Biochemist: One target lysine stands out in this site, a positive charge among exposed methionines, leucines and isoleucines. The target is an EspA-like secreted protein from Succinivibrio, and the design is a 70-residue helical minibinder.

Target: MSVTGISTSSINAIKGTEFEGMSIQMMAAMVMLEVGATKKKEAEMKISDMKAQNDKAKALNNLLDRMNAELGKYTKDEDKDKEGRGEILKKYATEAKGLGVDTSGWTIEVTIPGTSQKAVCGCNKSAEQVRAIASSIQHMAENCNSDNQTQMVKLQDFMGQYNSFVSGASDQIKNANQILQGLAKN

Starting binder: SKLEQIKKLRLAMLKYYLQPLQDILEIYELIVKVMASNEVDSKFAKEIEKLLENYRKEIAKVEKAIKKEQ

The two are predicted to dock like this:
């Protein structure tokens, strides 16, 4: 049975020699190292996903901070301020959508009078509606962080298993090397 | 010669011993980077830094042994 992706050059070097009895130990170690290489890739994928979620949470919080700073100008005068809030939502709608925010109702497409062309306008919002939008973005960022905490626990458990595989393979290789060192002295 | 065959096998085994140490170190370094960009528990971070130090020391020992066999 051939194990794909494992070099057999060291195992083949001892076949037919007086050291052939060690080939089984080396093959077992090579299989364990191949399993370890697969586990390394899985860990890298988990870490990459966690980094992406962390970056998303940071981007959402940065977006929220900038939006709140501008929307803060318009939270007291409900009827007077609706157009200002719409313009702010229009300003940030594309960025928010790219981060996965549901921007339905942030903008509306209208036909430019006297033409067939369309323009995008910000939708007027109450202070309560803007607070709900801000709260939604904050909860998205919190969910990214909560997902990362869950993934970190799973990664810690996975790393325990990975250490066990690597330690087993390393111990077998180390023991074989000690035997060879003893043989070289005799 | 028998001695030359033994030396070649020892070199190969040392390189195979080095590989899992390097792989584990790389993964823990990546975990530390993710933790640094998150406010992760400092006790866990200290445990990983201790593990990193131990793996680096063992890697240095193996690398020295490989150079000696070459």
């Amino acid at each position: 049975m051939s194990v794909t992706g494992i070099s057999t050059s060291s195992i083949n070097a001892i076949k037919g020699t007086e050291f052939e009895g060690m080939s089984i130990q080396m093959m077992a170690a090579m299989v364990m190292l191949e399993v370890g290489a697969t586990k390394k890739k899985e860990a890298e994928m988990k870490i990459s996903d966690m980094k992406a979620q962390n970056d998303k949470a940071k981007a959402l919080n940065n977006l929220l901070d900038r939006m709140n700073a501008e929307l803060g100008k318009y939270t007291k005068d409900e009827d007077k301020d609706k157009e200002g809030r719409g313009e702010i939502l229009k300003k940030y709608a594309t960025e928010a959508k790219g981060l996965g925010v549901d921007t339905s109702g942030w903008t509306i497409e209208v036909t430019i009078p006297g033409t067939s062309q369309k323009a995008v306008c910000g939708c007027n919002k109450s202070a309560e509606q803007v607070r709900a939008i801000a709260s939604s973005i904050q909860h998205m960022a919190e969910n990214c962080n909560s997902d990362n905490q869950t993934q970190m626990v799973k990664l810690q458990d996975f790393m325990g298993q990975y250490n066990s595989f690597v330690s087993g393979a390393s111990d077998q290789i180390k023991n074989a090397n000690q035997i060879l060192q003893g043989l070289a002295k005799n | 010669s028998k001695l030359e065959q033994i030396k070649k096998l020892r070199l190969a085994m040392l390189k195979y011993y080095l590989q899992p140490l390097q792989d584990i170190l790389e993964i823990y370094e990546l975990i530390v980077k993710v933790m640094a960009s998150n406010e992760v528990d400092s006790k866990f971070a200290k445990e990983i830094e201790k593990l990193l130090e131990n793996y680096r020391k063992e890697i240095a020992k193996v690398e020295k042994a490989i150079k000696k066999e070459q």

Structural biologist: That is target K40, which faces the binder's first helix. All structures and outcomes here are computed predictions, with no experimental measurements behind them.

Biochemist: Round one mutates the binder with M13L+D23N+F44Y. What do the old residues touch, and what happens?

Structural biologist: M13 rests on target M26 and I173, D23 forms a salt bridge with target K40, and F44, in the second helix, meets target Q156. The modelled interface improves greatly, making this the current lead. L13 contacts target I173 and A176, N23 hydrogen-bonds to K40, and Y44 adds target M152. Better nonpolar packing may be responsible, though no mutation is isolated.

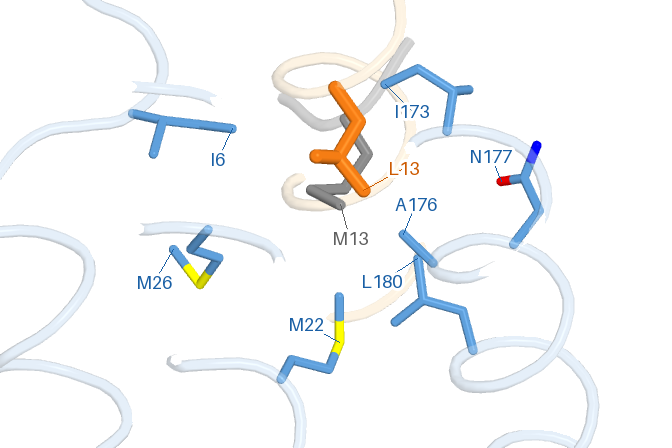
M13L near target I173 and A176, with the old side chain gray, the new orange and target residues blue. Throughout, dashed lines are the polar contacts of just the one model drawn; some don't hold up in repeat predictions, and the text doesn't count them.

Biochemist: What about I6Y+I24W+L30Y?

Structural biologist: Binder I6 sits against target F19, L180, L183 and A184; I24 against target M159, Y162, N163 and V166; L30 against target I47. The set is predicted to be very harmful. No reliable placement emerges, perhaps because three bulky rings cannot all fit.

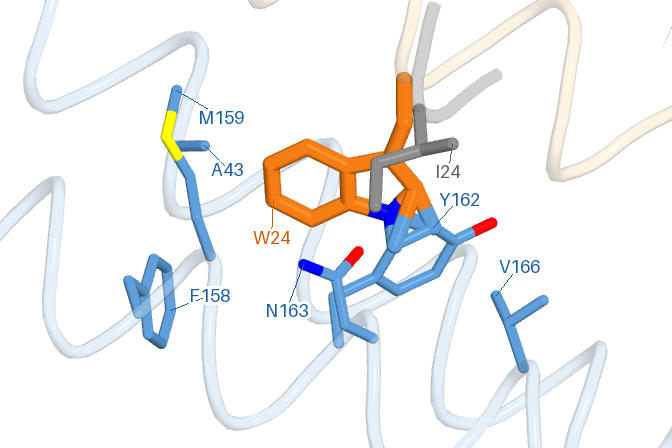
I24W beside target M159, Y162, N163 and V166.

Biochemist: And K2Q+Y16M+Q19T?

Structural biologist: K2 pairs with target E18 and hydrogen-bonds to the target backbone at L183 and N186. Y16 covers target I6, A29, M30 and L33, sharing L33 with binder Q19. These mutations are predicted to weaken binding. M16 and T19 keep the same partners, while Q2 hydrogen-bonds to E18 without the salt bridge or backbone bonds, a plausible cost.

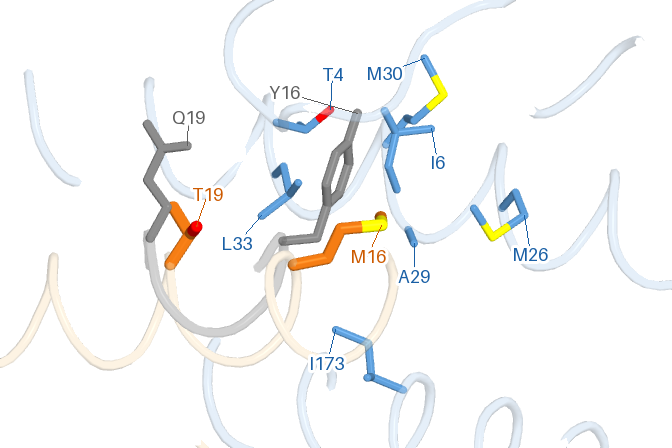
Y16M+Q19T near target A29, M30 and L33.

Biochemist: Round four is K2R+P20G+V34A. How does it fare?

Structural biologist: K2 has those same partners, P20 touches target L33, and V34 touches target M50. This is expected to be a much weaker binder. All three replacements only graze the target. Arginine keeps the charge but loses the salt bridge, and the smaller residues probably sacrifice packing.

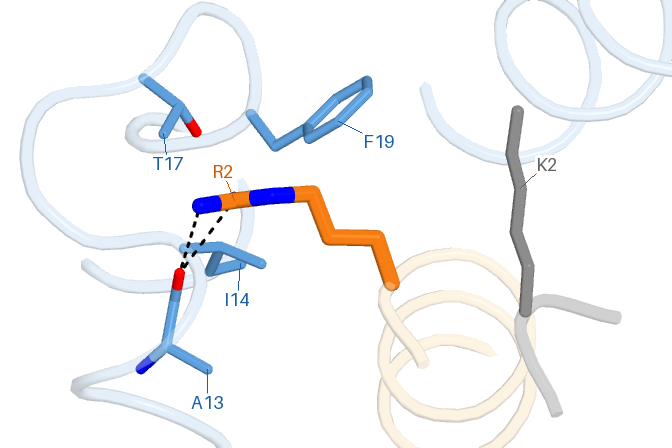
K2R near target T17 and F19, with the old binder overlaid on the new pose.

Biochemist: What does K2L+I6L do?

Structural biologist: Binder K2 and I6 span target E18, F19 and the target's C-terminal end. The modelled interface deteriorates sharply. The binder shifts, L2 finds no lasting partner, and L6 merely brushes target L180. Losing the lysine's polar contacts may unseat this end.

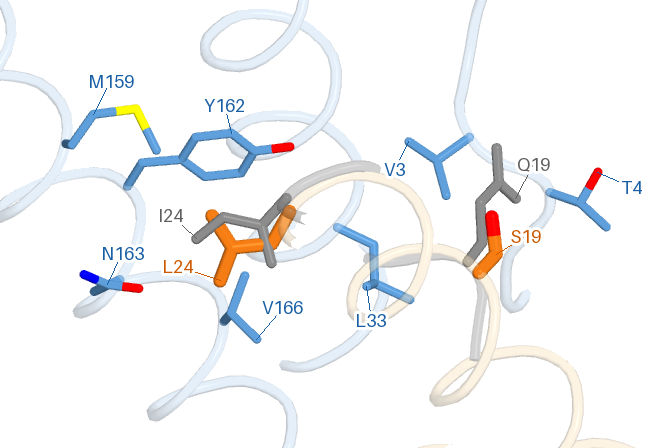
I24L+Q19S in round five, near target L33, Y162 and V166.

Biochemist: That pair is round six. Round five is Q19S+I24L+S37A; how does it compare with the current lead?

Structural biologist: Q19 touches target L33, I24 occupies the patch around target Y162, and the S37 backbone hydrogen-bonds to target K58. The combination is predicted to be harmful, though less so than round six. S19 and A37 make little contact, and L24 loses target M159 and N163, suggesting that isoleucine's shape fits better.

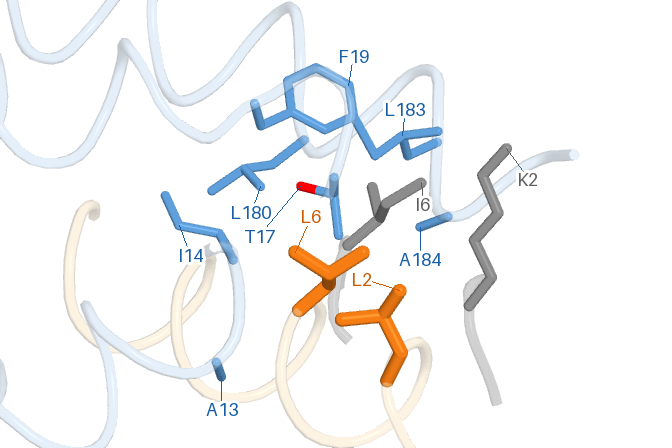
K2L+I6L in round six, near target F19, L180 and L183.

Biochemist: What follows from I6A+L21F?

Structural biologist: Binder I6 has its four nonpolar partners, while L21 hardly reaches target V166. The pair is predicted to be harmless, and the current lead stays. A6 keeps only target F19, but F21 meets target V166, S170 and I173, so a gain may offset a loss.

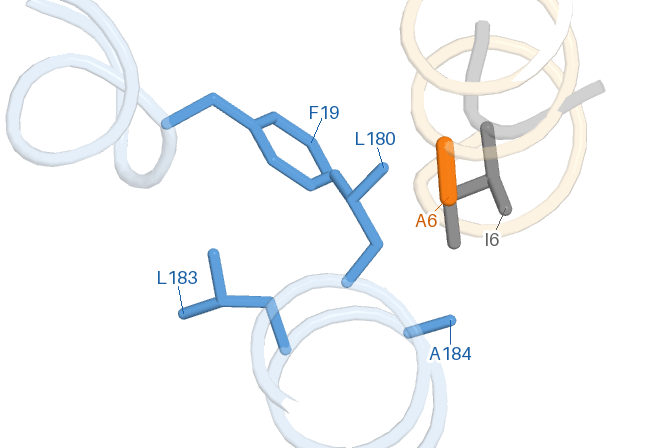
I6A beside target F19, L180, L183 and A184.

Biochemist: And round eight, Y17Q+N38M?

Structural biologist: Y17 lies on target A169, S170 and I173, hydrogen-bonding to S170, and N38 touches target N54. The pair is predicted to strengthen binding and joins the current lead. Q17 retains the hydrogen bond and I173, while M38 adds target M50 and N148. The ring seems dispensable, and methionine's reach may extend the interface.

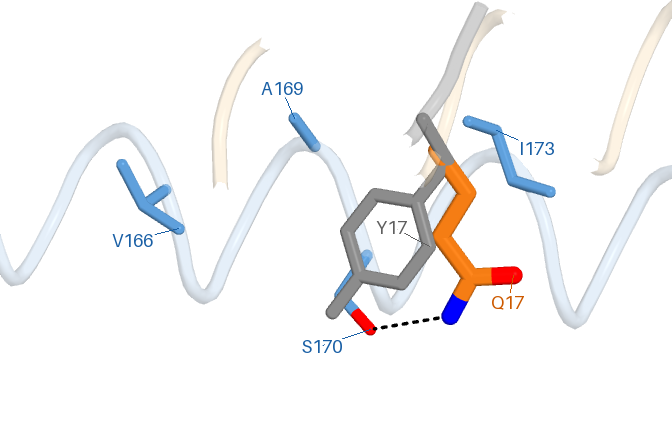
Y17Q near target A169, S170 and I173.

Biochemist: How about L9I+Y16A+V34L?

Structural biologist: L9 contacts target I14, F19, M26 and L180; Y16 contacts target I6, M26, A29 and L33; V34 contacts target I47. The modelled interface improves, and all three carry forward. I9 keeps F19 and L180, A16 meets target T4 and L33, and L34 adds target M50 and K51. Leucine may fill spare room while alanine eases crowding, but their effects cannot be separated.

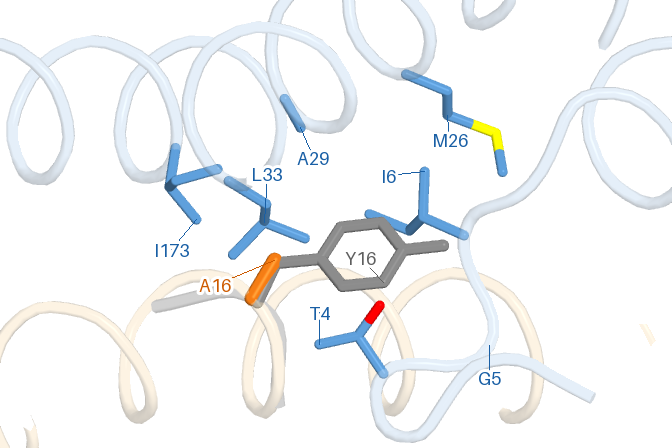
Y16A near target T4, M26, A29 and L33.

Biochemist: What happens with Q5R+A12I+N23D?

Structural biologist: Q5 touches target F19, A12 skims the target loop from T4 to I6, and N23 hydrogen-bonds to target K40. Predicted binding is about unchanged, so none is kept. R5 adds target T17, I12 settles against the loop, and D23 restores the salt bridge. K40 apparently accepts either an amide or a carboxylate here.

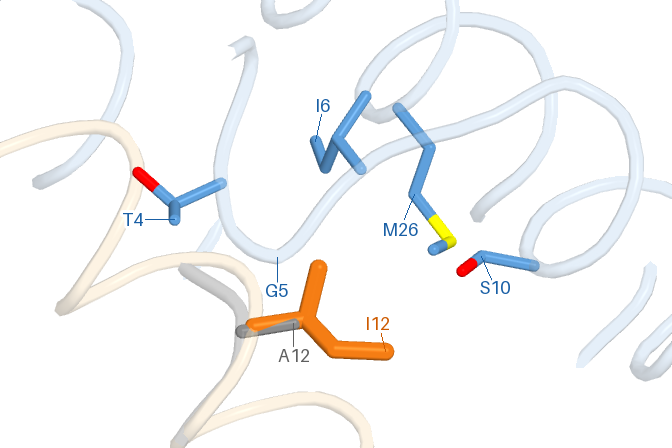
A12I beside target T4, G5 and I6.

Biochemist: And L13K+P20Q?

Structural biologist: L13 nestles against target I173, A176 and N177, and P20 against target L33. This is expected to be a weaker binder. The pose moves, with K13 hydrogen-bonding to target Q25, and Q20 to target Y162 and the M32 backbone. Those bonds probably fail to repay the lost nonpolar packing.

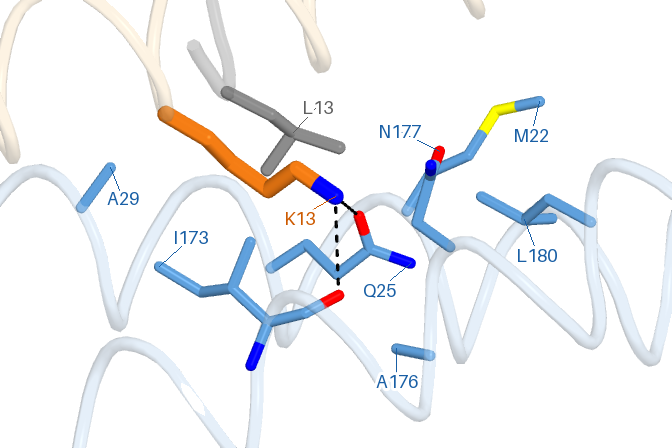
L13K near target Q25, I173 and A176.

Biochemist: Round twelve is A12I+K15R+L51N. What does it do?

Structural biologist: A12 skims the target loop, K15 touches target T4, and second-helix L51 grazes target N163. The set is predicted to be harmless and is not retained. I12 gains target I6, R15 has no consistent partner, and N51 stays peripheral. The small changes may cancel.

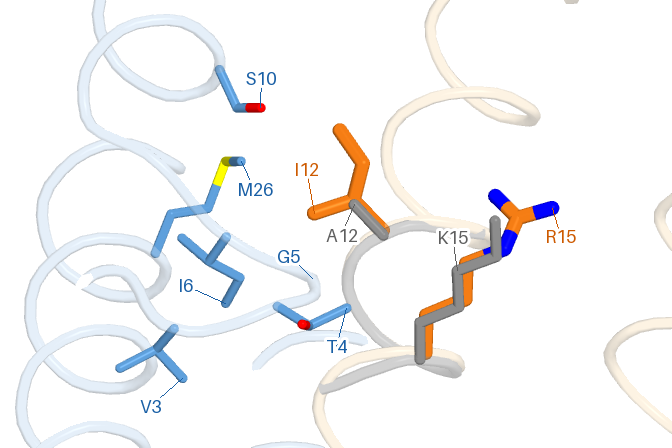
A12I+K15R beside target T4, G5 and I6.

Biochemist: What about I9A+R10W+M35P?

Structural biologist: I9 meets target F19 and L180, R10 also meets L180, and M35 meets target M152. The modelled interface deteriorates. W10 adds target N177, but A9 and P35 scarcely contact anything. Lost packing is a likely cause, and proline may also distort the helix.

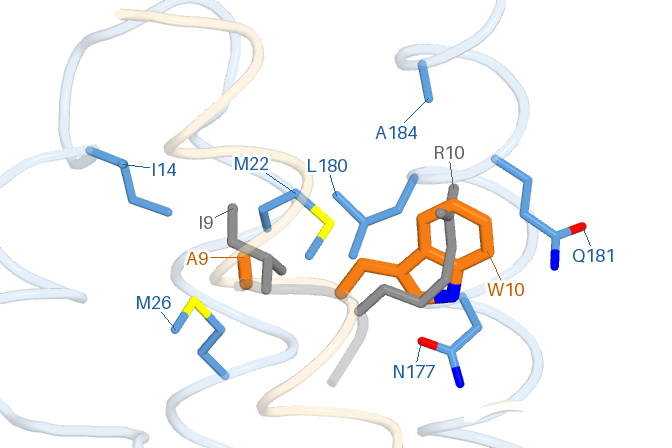
I9A+R10W near target M26, N177 and L180.

Biochemist: How does A16M+E26Q+Y28F fare?

Structural biologist: A16 touches target T4 and L33, E26 forms a salt bridge with target K40, and Y28 lies on target M159 while hydrogen-bonding to target N163. The mutations are predicted to weaken binding. M16 touches more of the target, but Q26 trades the salt bridge for a hydrogen bond, F28 loses N163, and binder N23 loses its bond to K40. The polar losses may outweigh the added packing.

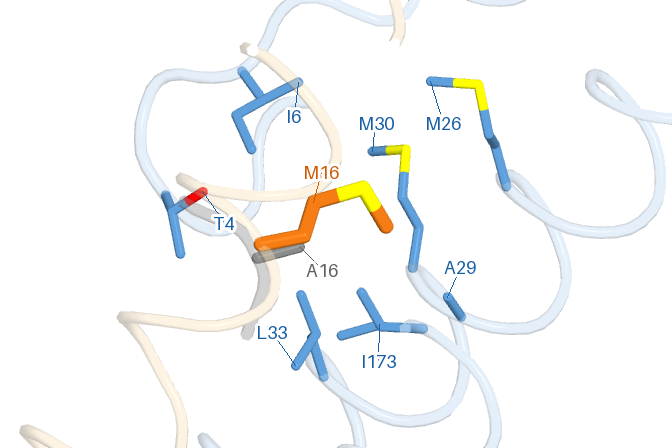
A16M among target I6, M26, A29, M30 and L33.

Biochemist: And A12I+K15R+L30E?

Structural biologist: A12 and K15 border the target's N-terminal loop, and L30 touches target I47. The modelled interface holds level, leaving the current lead in place. I12 again gains target I6, R15 loses target T4, and E30 only brushes I47. That leucine contact seems to contribute little.

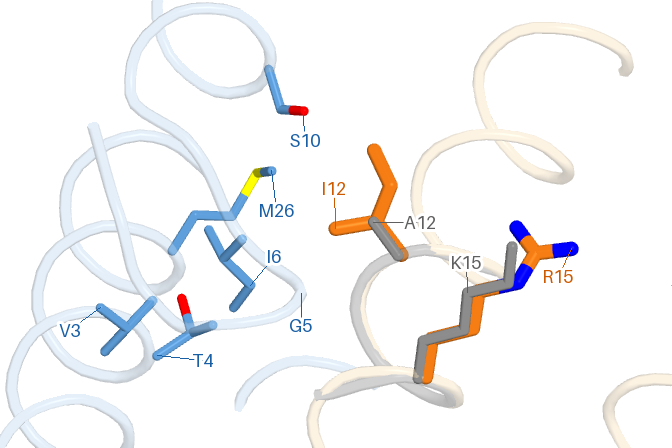
A12I+K15R near target V3, T4 and I6.

Biochemist: What comes of L13V+Q17Y+M38E?

Structural biologist: L13 occupies the patch around target I173, Q17 hydrogen-bonds to target S170, and M38 touches target N54 and M152. The combination is predicted to be harmful. V13 makes only glancing contacts, Y17 packs more widely without the hydrogen bond, and E38 bonds to N54 but loses M152. Valine may be too short, though the other mutations could share the cost.

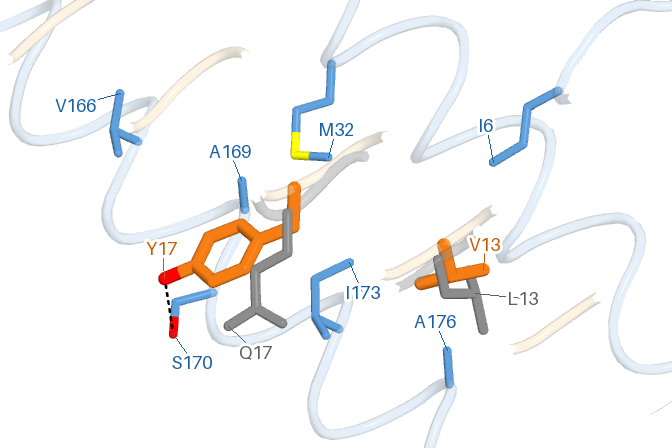
L13V+Q17Y near target S170, I173 and A176.

Biochemist: What about Y28L+S37T+Y55E?

Structural biologist: Y28 and second-helix Y55 both hydrogen-bond to target N163, while S37 bonds to target N54 and K58. This is expected to be a weaker binder. T37 preserves its bonds, but L28 keeps only target M159 and E55 hardly reaches N163. Losing both tyrosine bonds is the likeliest explanation.

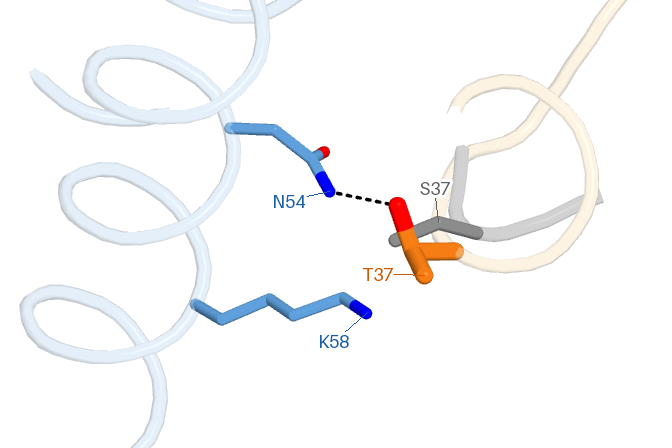
S37T beside target N54 and K58.

Biochemist: Which design comes out best overall?

Structural biologist: The one from round nine, carrying L9I+M13L+Y16A+Y17Q+D23N+V34L+N38M+F44Y. It is expected to be a much stronger binder than the start, and its interface is predicted with confidence.

Final binder: SKLEQIKKIRLALLKAQLQPLQNILEIYELIVKLMASMEVDSKYAKEIEKLLENYRKEIAKVEKAIKKEQ

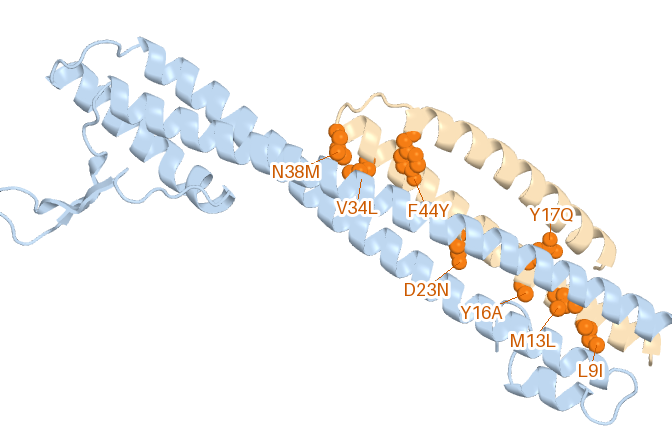
The final complex, with the target pale blue, the binder pale orange and mutated side chains as orange spheres.

Biochemist: So what does this target want from a binder?

Structural biologist: The predictions favor a long helical stripe of medium-sized nonpolar side chains: I9 at target F19 and L180, L13 at target I173, I24 at target Y162, I27 and I31 around target M159, and L34 at target I47 and M50. Binder M35, M38 and Y44 cover target M152, and alanine suffices at binder position 16.

They also favor specific polar partners: K2 near target E18 and the C-terminal end, Q17 for target S170, N23 and E26 for target K40, and Y28 and Y55 for target N163. Since mutations come in groups, these individual preferences remain inferences. The predictions argue against replacing binder K2 or P20, crowding the stripe with several large rings, shortening or charging position 13, putting proline at 35, or removing the tyrosine hydroxyls that meet target N163.